Antibody Fv mutations against COX assembly mitochondrial protein

A surface crowded with glutamates is awkward to bind, because carboxylates give up their water reluctantly unless offered hydrogen bonds or positive charge. The site on COX assembly mitochondrial protein from Bilateria posed this problem, with acidic helices interrupted by lysines and by the hydrophobic I32, W69 and F75. All structures and binding effects described here were computed, and none was measured in a laboratory.

Target sequence: MLTGDPEDRSLRNIEIDVLIPKKMRDKARDEICTEEVKAFTECCKNSSIFMVITCRKENTALKNCLDKWYQNEEFKNKCKEEYLDERSEFRRTGIPRKHNK

Starting Fv: VH: DVQLQESGPSLVKPSQTLSLTCSVTGDSVSRKAWSWIRKFPGNRLEYMGYVASSGYPYYNPSLKSRISITRDTSKNQYYLDLNSVTTEDTATYYCANQAGDYWGQGTLVTVSA VL: DIVLTQSPATLSVTPGNSVSLSCRASQSVSEFLHWYQQKSHESPRLLIKAADMLMSGIPSRFSGSGSGTDFTLSINSVETEDFGMYFCQQFLRLPETFGGGTKLEIK

The two are predicted to dock like this:
Amino acid sequence: MLTGDPEDRSLRNIEIDVLIPKKMRDKARDEICTEEVKAFTECCKNSSIFMVITCRKENTALKNCLDKWYQNEEFKNKCKEEYLDERSEFRRTGIPRKHNK
Amino acid sequence: DVQLQESGPSLVKPSQTLSLTCSVTGDSVSRKAWSWIRKFPGNRLEYMGYVASSGYPYYNPSLKSRISITRDTSKNQYYLDLNSVTTEDTATYYCANQAGDYWGQGTLVTVSA
Amino acid sequence: DIVLTQSPATLSVTPGNSVSLSCRASQSVSEFLHWYQQKSHESPRLLIKAADMLMSGIPSRFSGSGSGTDFTLSINSVETEDFGMYFCQQFLRLPETFGGGTKLEIK
């Protein structure tokens, strides 16, 4: 990550296969599939020891929402561009991704 | 549940910097992306930018020379600084999460001599 | 910038009738479009996420449809609490943009 040209926009296989997919899941979960996350989380809180069985519908709805956006090419390109912008900043400054400060 | 509240001055003089704070409760500023939006007189909404969960800011290009969006995760707050304001920056300013389901109440900022 | 054109600018309706509000994008935004309601002196309220995903707590008389450049918000059997401003927002490309709004008012 520290080594590399800030202006390089090419991607390594680990970035294509692991890092960008992780960003897609996180972004979809946090910014798009928020209703499905809320429903699953609330079901789990109310179900105690049987949550795996009783919250199957809510879990399936969440998985379906995430899969829809994971397969969307415009969403993938948006996440790829965000990944590359943040990588470029890190390469230019030498500062690791911020620890939320 | 998640709540956002804007705070800052209601009157700013031209050429000064407008500085606003958004206080977030019920969620962590560090785990989500957070945006600033403003509504001009006449009901026109403008998206100003957001700070990503990574801390990286994304700005509306029309504001890029004047805007800064930052955060302080220890205070669970994020901020808007808009430099060199004019009367055309008079608007109601909102903080919101990037998902769009939680908004602050809005704060009217008037730019006047 | 992607321009969102909302029509009509004002829509007068008698409660009980159904309406459709239009949002047209200058270029494709895929499904990346939100619908908001904003009443006087209130913050925007997200009604429909990502073209057609109805938010919890929003009455089922609201629905969204469309993809690409043409989007519709439908309200079946308008109630008096529904009057106010409606905005669409695209969130595919920076800068994210809003439509000019449709004012829904009592006839």

Residues were numbered sequentially along each chain, without an antibody numbering scheme. Each mutant was made from and compared with the baseline, the best design up to that point, initially the starting Fv.

The first mutant combined heavy-chain A52->W with light-chain E31->A, F32->Y and F91->R. Predicted binding was greatly reduced, and no reliable complex emerged. In the baseline, light-chain E31 formed a salt bridge with target K68, while light-chain F32 lay against target W69, E74 and F75 and light-chain F91 against target I32. Removing a charge pair while making both phenylalanine sites more polar may have been costly.

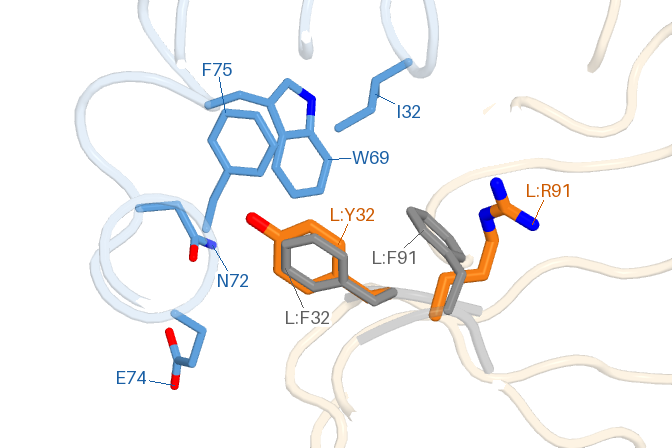
Light-chain F32->Y and F91->R laid onto the baseline pose near target I32, W69 and F75, with old side chains gray, new ones orange and target residues blue. In every panel, a dashed line is a polar contact in that particular model; some don't hold up in repeat predictions, and the text doesn't count them.

Heavy-chain S30->V, Y56->A, Y58->A and Q98->Y together lowered predicted binding sharply. In CDR-H2, heavy-chain Y56 had covered target D85, E86 and E89, and heavy-chain Y58 had hydrogen-bonded to target E86 and the E82 backbone. Alanines offer neither broad surfaces nor hydroxyls, but without a dependable pose the cause remained uncertain.

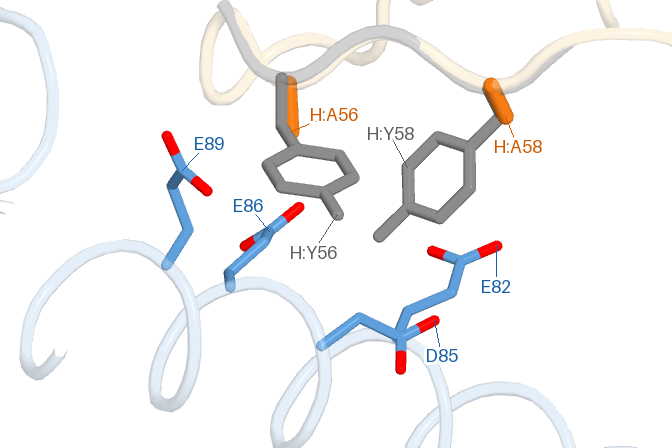
Heavy-chain Y56->A and Y58->A laid onto the baseline pose beside target E82, D85, E86 and E89.

With heavy-chain S53->G and light-chain K49->R and L92->E, predicted binding fell steeply and the placement became uncertain. Light-chain K49, a framework residue, had hydrogen-bonded to target T34 and the E31 backbone, an arrangement the bulkier arginine might not reproduce. Light-chain L92 had rested against target E74, where a glutamate would invite repulsion.

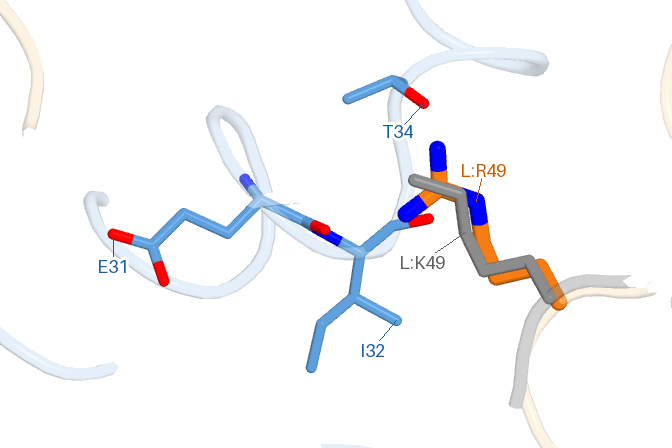
Light-chain K49->R laid onto the baseline pose near target E31, I32 and T34.

A mutant carrying heavy-chain G55->T and A99->L with light-chain K49->V showed far weaker predicted binding and no well-defined pose. Valine cannot supply the hydrogen bonds of light-chain K49, and leucine may have crowded the spot where heavy-chain A99 met target E31.

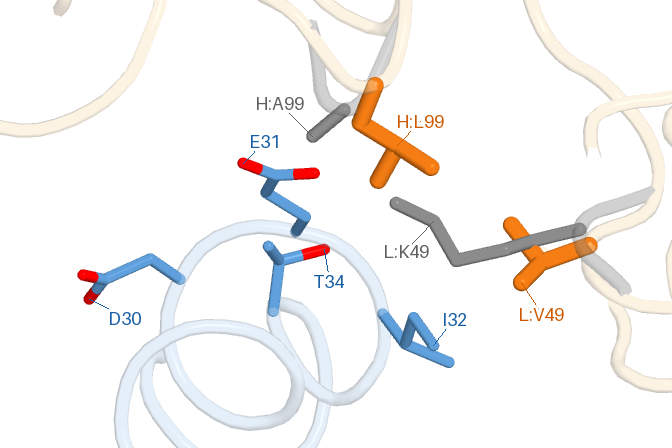
Light-chain K49->V and heavy-chain A99->L laid onto the baseline pose near target E31, I32 and T34.

Heavy-chain G55->E and A99->K, combined with light-chain M53->I and L92->E, greatly reduced predicted binding. A lysine at heavy-chain 99 might seem to suit neighboring target E31, but the same mutant added acids to the Fv, including one beside target E74. No trustworthy complex was available to weigh these effects.

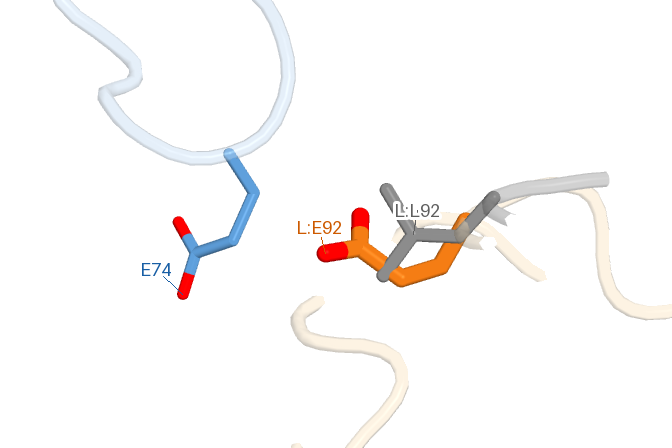
Light-chain L92->E laid onto the baseline pose beside target E74.

For heavy-chain S54->T and Y102->F with light-chain F32->P, predicted binding dropped heavily, leaving the pose unresolved. The heavy-chain mutations were conservative, affecting a hydrogen-bond donor to target E86 and a marginal contact with target K38. Proline was the likelier cause, since it removed the ring facing target W69 and F75 and would constrain CDR-L1.

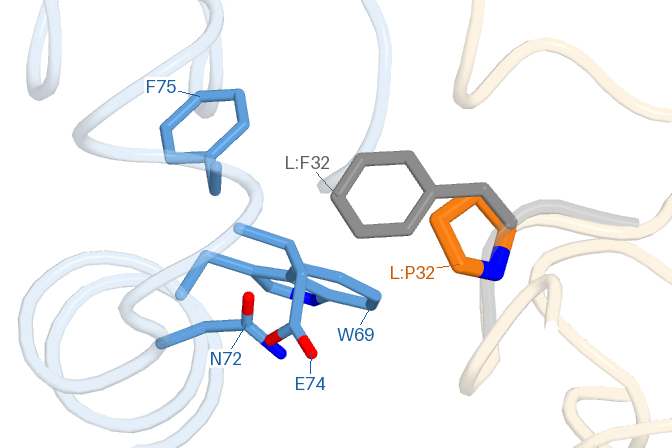
Light-chain F32->P laid onto the baseline pose near target W69, E74 and F75.

Heavy-chain S30->T, G55->N, Y56->D and A99->T produced a large reduction in predicted binding, with no credible pose. Heavy-chain S30 and G55 had made no consistent target contact. Aspartate at heavy-chain 56 would put negative charge beside target D85, E86 and E89, and threonine at heavy-chain 99 would add a branch next to target E31.

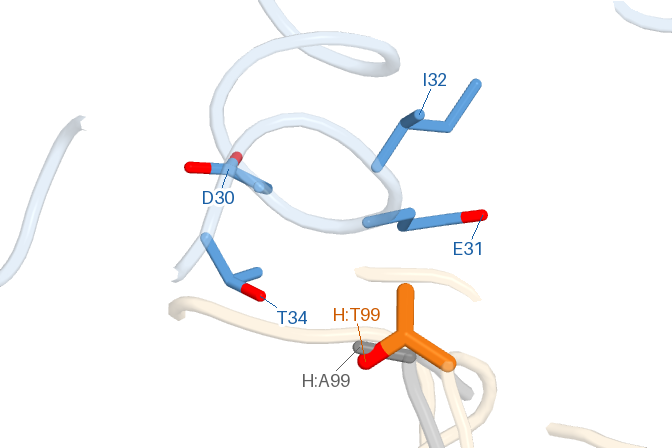
Heavy-chain A99->T laid onto the baseline pose near target D30, E31 and I32.

When light-chain F32->L, S56->D and L92->I were combined, predicted binding was much reduced and the Fv could not be placed reliably. Light-chain S56 had hydrogen-bonded to target E35, which aspartate would tend to repel. Leucine at light-chain 32 also lacked the flat face that phenylalanine had presented to the target's aromatic residues.

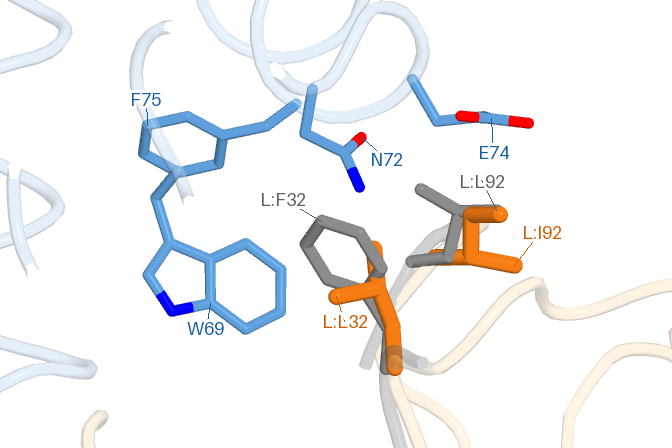
Light-chain F32->L and L92->I laid onto the baseline pose near target W69, E74 and F75.

Heavy-chain Q98->H with light-chain S30->T and F91->Y reduced predicted binding. The histidine gained a hydrogen bond to target E31, and the threonine stayed against target E74. However, the tyrosine lost the contact with target I32 while keeping its backbone hydrogen bond to target K78, and the salt bridge from light-chain E31 to target K68 disappeared. The new bond apparently did not offset these losses.

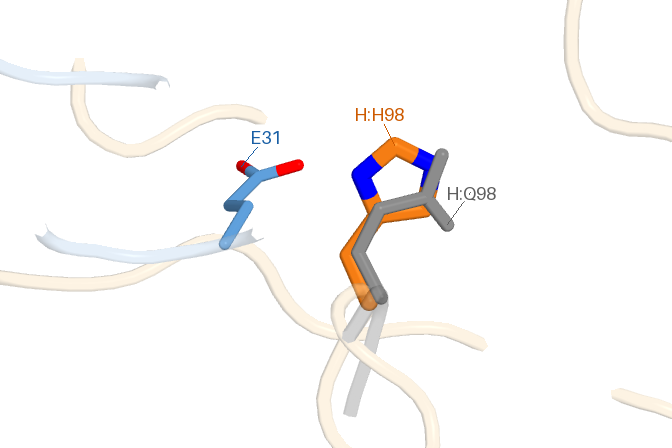
Heavy-chain Q98->H beside target E31.

The combination of heavy-chain Y56->D, Y58->F and D101->G with light-chain A50->P left predicted binding far lower and the complex undefined. Removing heavy-chain D101 should have eased repulsion from target E35. Against this, CDR-H2 lost its tyrosine hydroxyls at these positions and gained an acid facing the acidic helix, while proline replaced the light-chain alanine touching target W69.

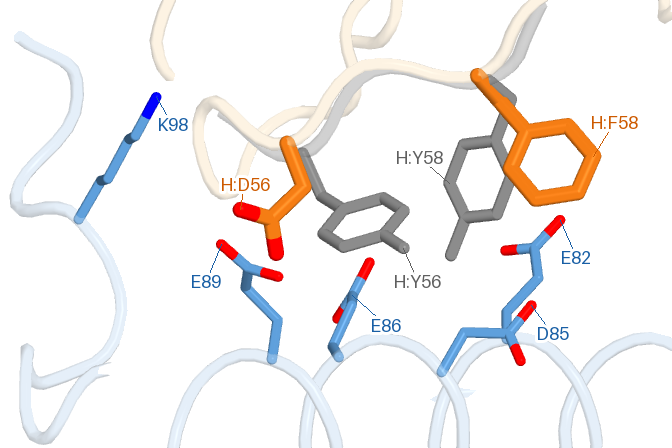
Heavy-chain Y56->D and Y58->F laid onto the baseline pose near target E82, D85, E86 and E89.

Heavy-chain R31->S and Y58->S with light-chain D52->M improved predicted binding, and this mutant became the baseline. The serine at heavy-chain 58 only grazed target D85, giving up the tyrosine's hydrogen bonds, so that tyrosine was evidently dispensable. Heavy-chain Y50 switched its hydrogen bond from target E82 to E86, heavy-chain S54 lost its bond to target E86, and heavy-chain Y56 left target D85 and reached target M1. Heavy-chain 31 remained marginal near target D30, and light-chain 52 lost a faint contact with target K68. These contacts did not readily explain the gain.

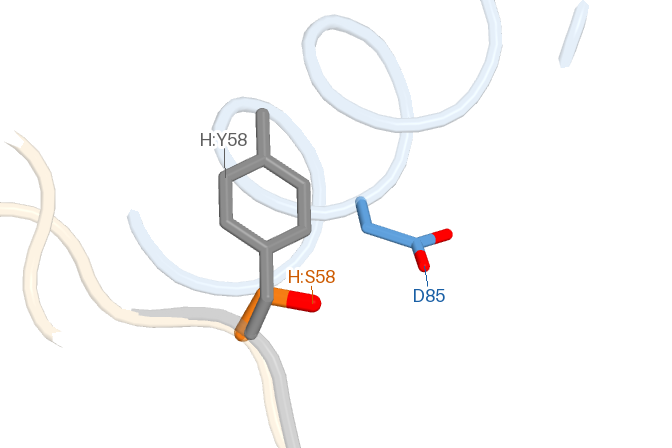
Heavy-chain Y58->S near target D85, with the previous binder laid onto the new pose.

Heavy-chain S31->R, A52->Y and Y59->R with light-chain M53->R raised predicted binding, and all were carried forward as the new baseline. Where alanine had scarcely reached target E86, heavy-chain Y52 lay against target E82 and E86 and hydrogen-bonded to target D85 and the E82 backbone. Heavy-chain R59 turned a simple contact with target E89 into a salt bridge, taking over from heavy-chain K64, although it sat near the like-charged target R92. Light-chain R53, replacing a loosely engaged methionine, formed a salt bridge with target E36, lay against target I32 and hydrogen-bonded to its backbone. Heavy-chain S54 regained its bond to target E86 as heavy-chain Y50 lost it, and the restored R31 stayed peripheral. The added donors and positive charges plausibly suited the acidic surface, though no mutation was tested alone.

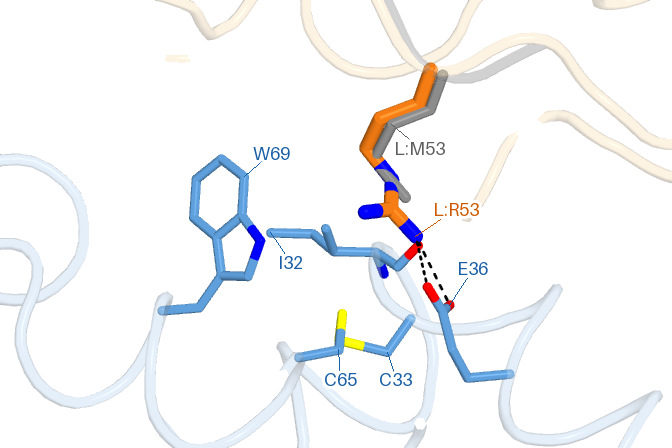
Light-chain M53->R near target I32, E36 and W69.

With heavy-chain Y52->A, S54->I and P57->V and light-chain S30->D, predicted binding was drastically reduced and no stable placement was found. The mutations removed hydroxyls that had bonded to target D85 and E86, replaced a proline touching target E89, and set an acid beside target E74. Any of these could have contributed.

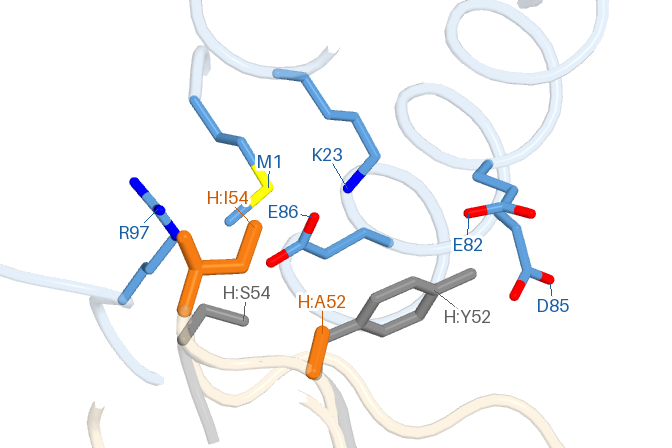
Heavy-chain Y52->A and S54->I laid onto the baseline pose near target E82, D85 and E86.

Heavy-chain A33->F with light-chain S30->D, A50->L and R53->K cut predicted binding severely. The phenylalanine reached target D26, K27 and E31, the leucine added contact with target I32, and heavy-chain Y50 bonded to target K23 and E82. Yet heavy-chain Y52 lost its hydrogen bonds, and the aspartate kept only a faint contact with target E74. The lysine preserved the salt bridge to target E36 but lost arginine's hold on target I32. The added bulk may have shifted the Fv away from better interactions.

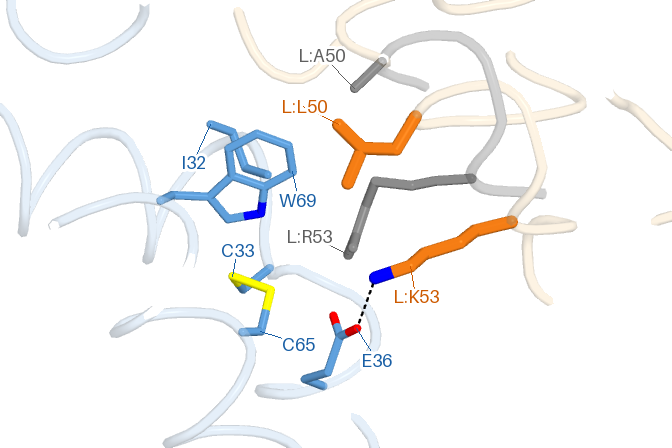
Light-chain R53->K and A50->L near target I32, E36 and W69.

Heavy-chain Y52->S, S54->T and R59->Y with light-chain M52->D reduced predicted binding. Threonine kept the hydrogen bond to target E86, and light-chain 52 had no consistent target contact in either form. The serine at heavy-chain 52 merely brushed target E86, the salt bridge to target E89 vanished, and heavy-chain K32, P57 and S58 lost contacts with target D30, E89 and D85, respectively. This suggested that heavy-chain Y52, R59 or both had supported the interface.

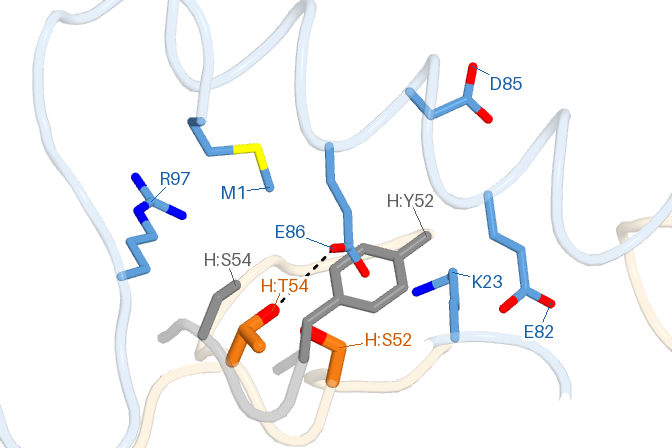
Heavy-chain Y52->S and S54->T near target E82, D85 and E86.

The best design overall was the twelfth mutant, which differed from the start by heavy-chain A52->Y, Y58->S and Y59->R and light-chain D52->M and M53->R. Its predicted binding was improved over the starting Fv, with moderate confidence in the modelled interface.

Final Fv: VH: DVQLQESGPSLVKPSQTLSLTCSVTGDSVSRKAWSWIRKFPGNRLEYMGYVYSSGYPSRNPSLKSRISITRDTSKNQYYLDLNSVTTEDTATYYCANQAGDYWGQGTLVTVSA VL: DIVLTQSPATLSVTPGNSVSLSCRASQSVSEFLHWYQQKSHESPRLLIKAAMRLMSGIPSRFSGSGSGTDFTLSINSVETEDFGMYFCQQFLRLPETFGGGTKLEIK

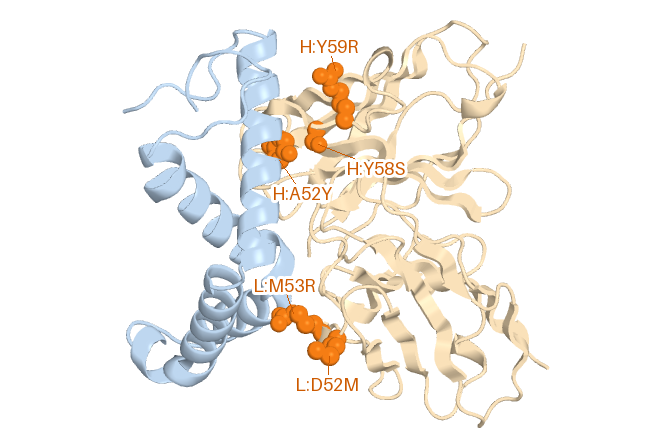
The final complex, with the target pale blue, the binder pale orange and side chains differing from the start as orange spheres.

Overall, the predictions favored hydroxyls and positive charges facing the target's acids. Along target E82 to E89, this meant tyrosines at heavy-chain 52 and 56, serines at heavy-chain 54 and 58, and arginine at heavy-chain 59. Along target E31 to E36, it meant light-chain K49, R53 and S56, with a small residue at heavy-chain 99. Target W69 and F75 were best served by the aromatic light-chain F32, with light-chain A50 also against target W69. The predictions disfavored mutants that placed acids at heavy-chain 56 or light-chain 30, 56 or 92, put proline at light-chain 32 or 50, or removed the ring at heavy-chain 52. Because mutations always came in groups, these preferences at individual positions remained inferences.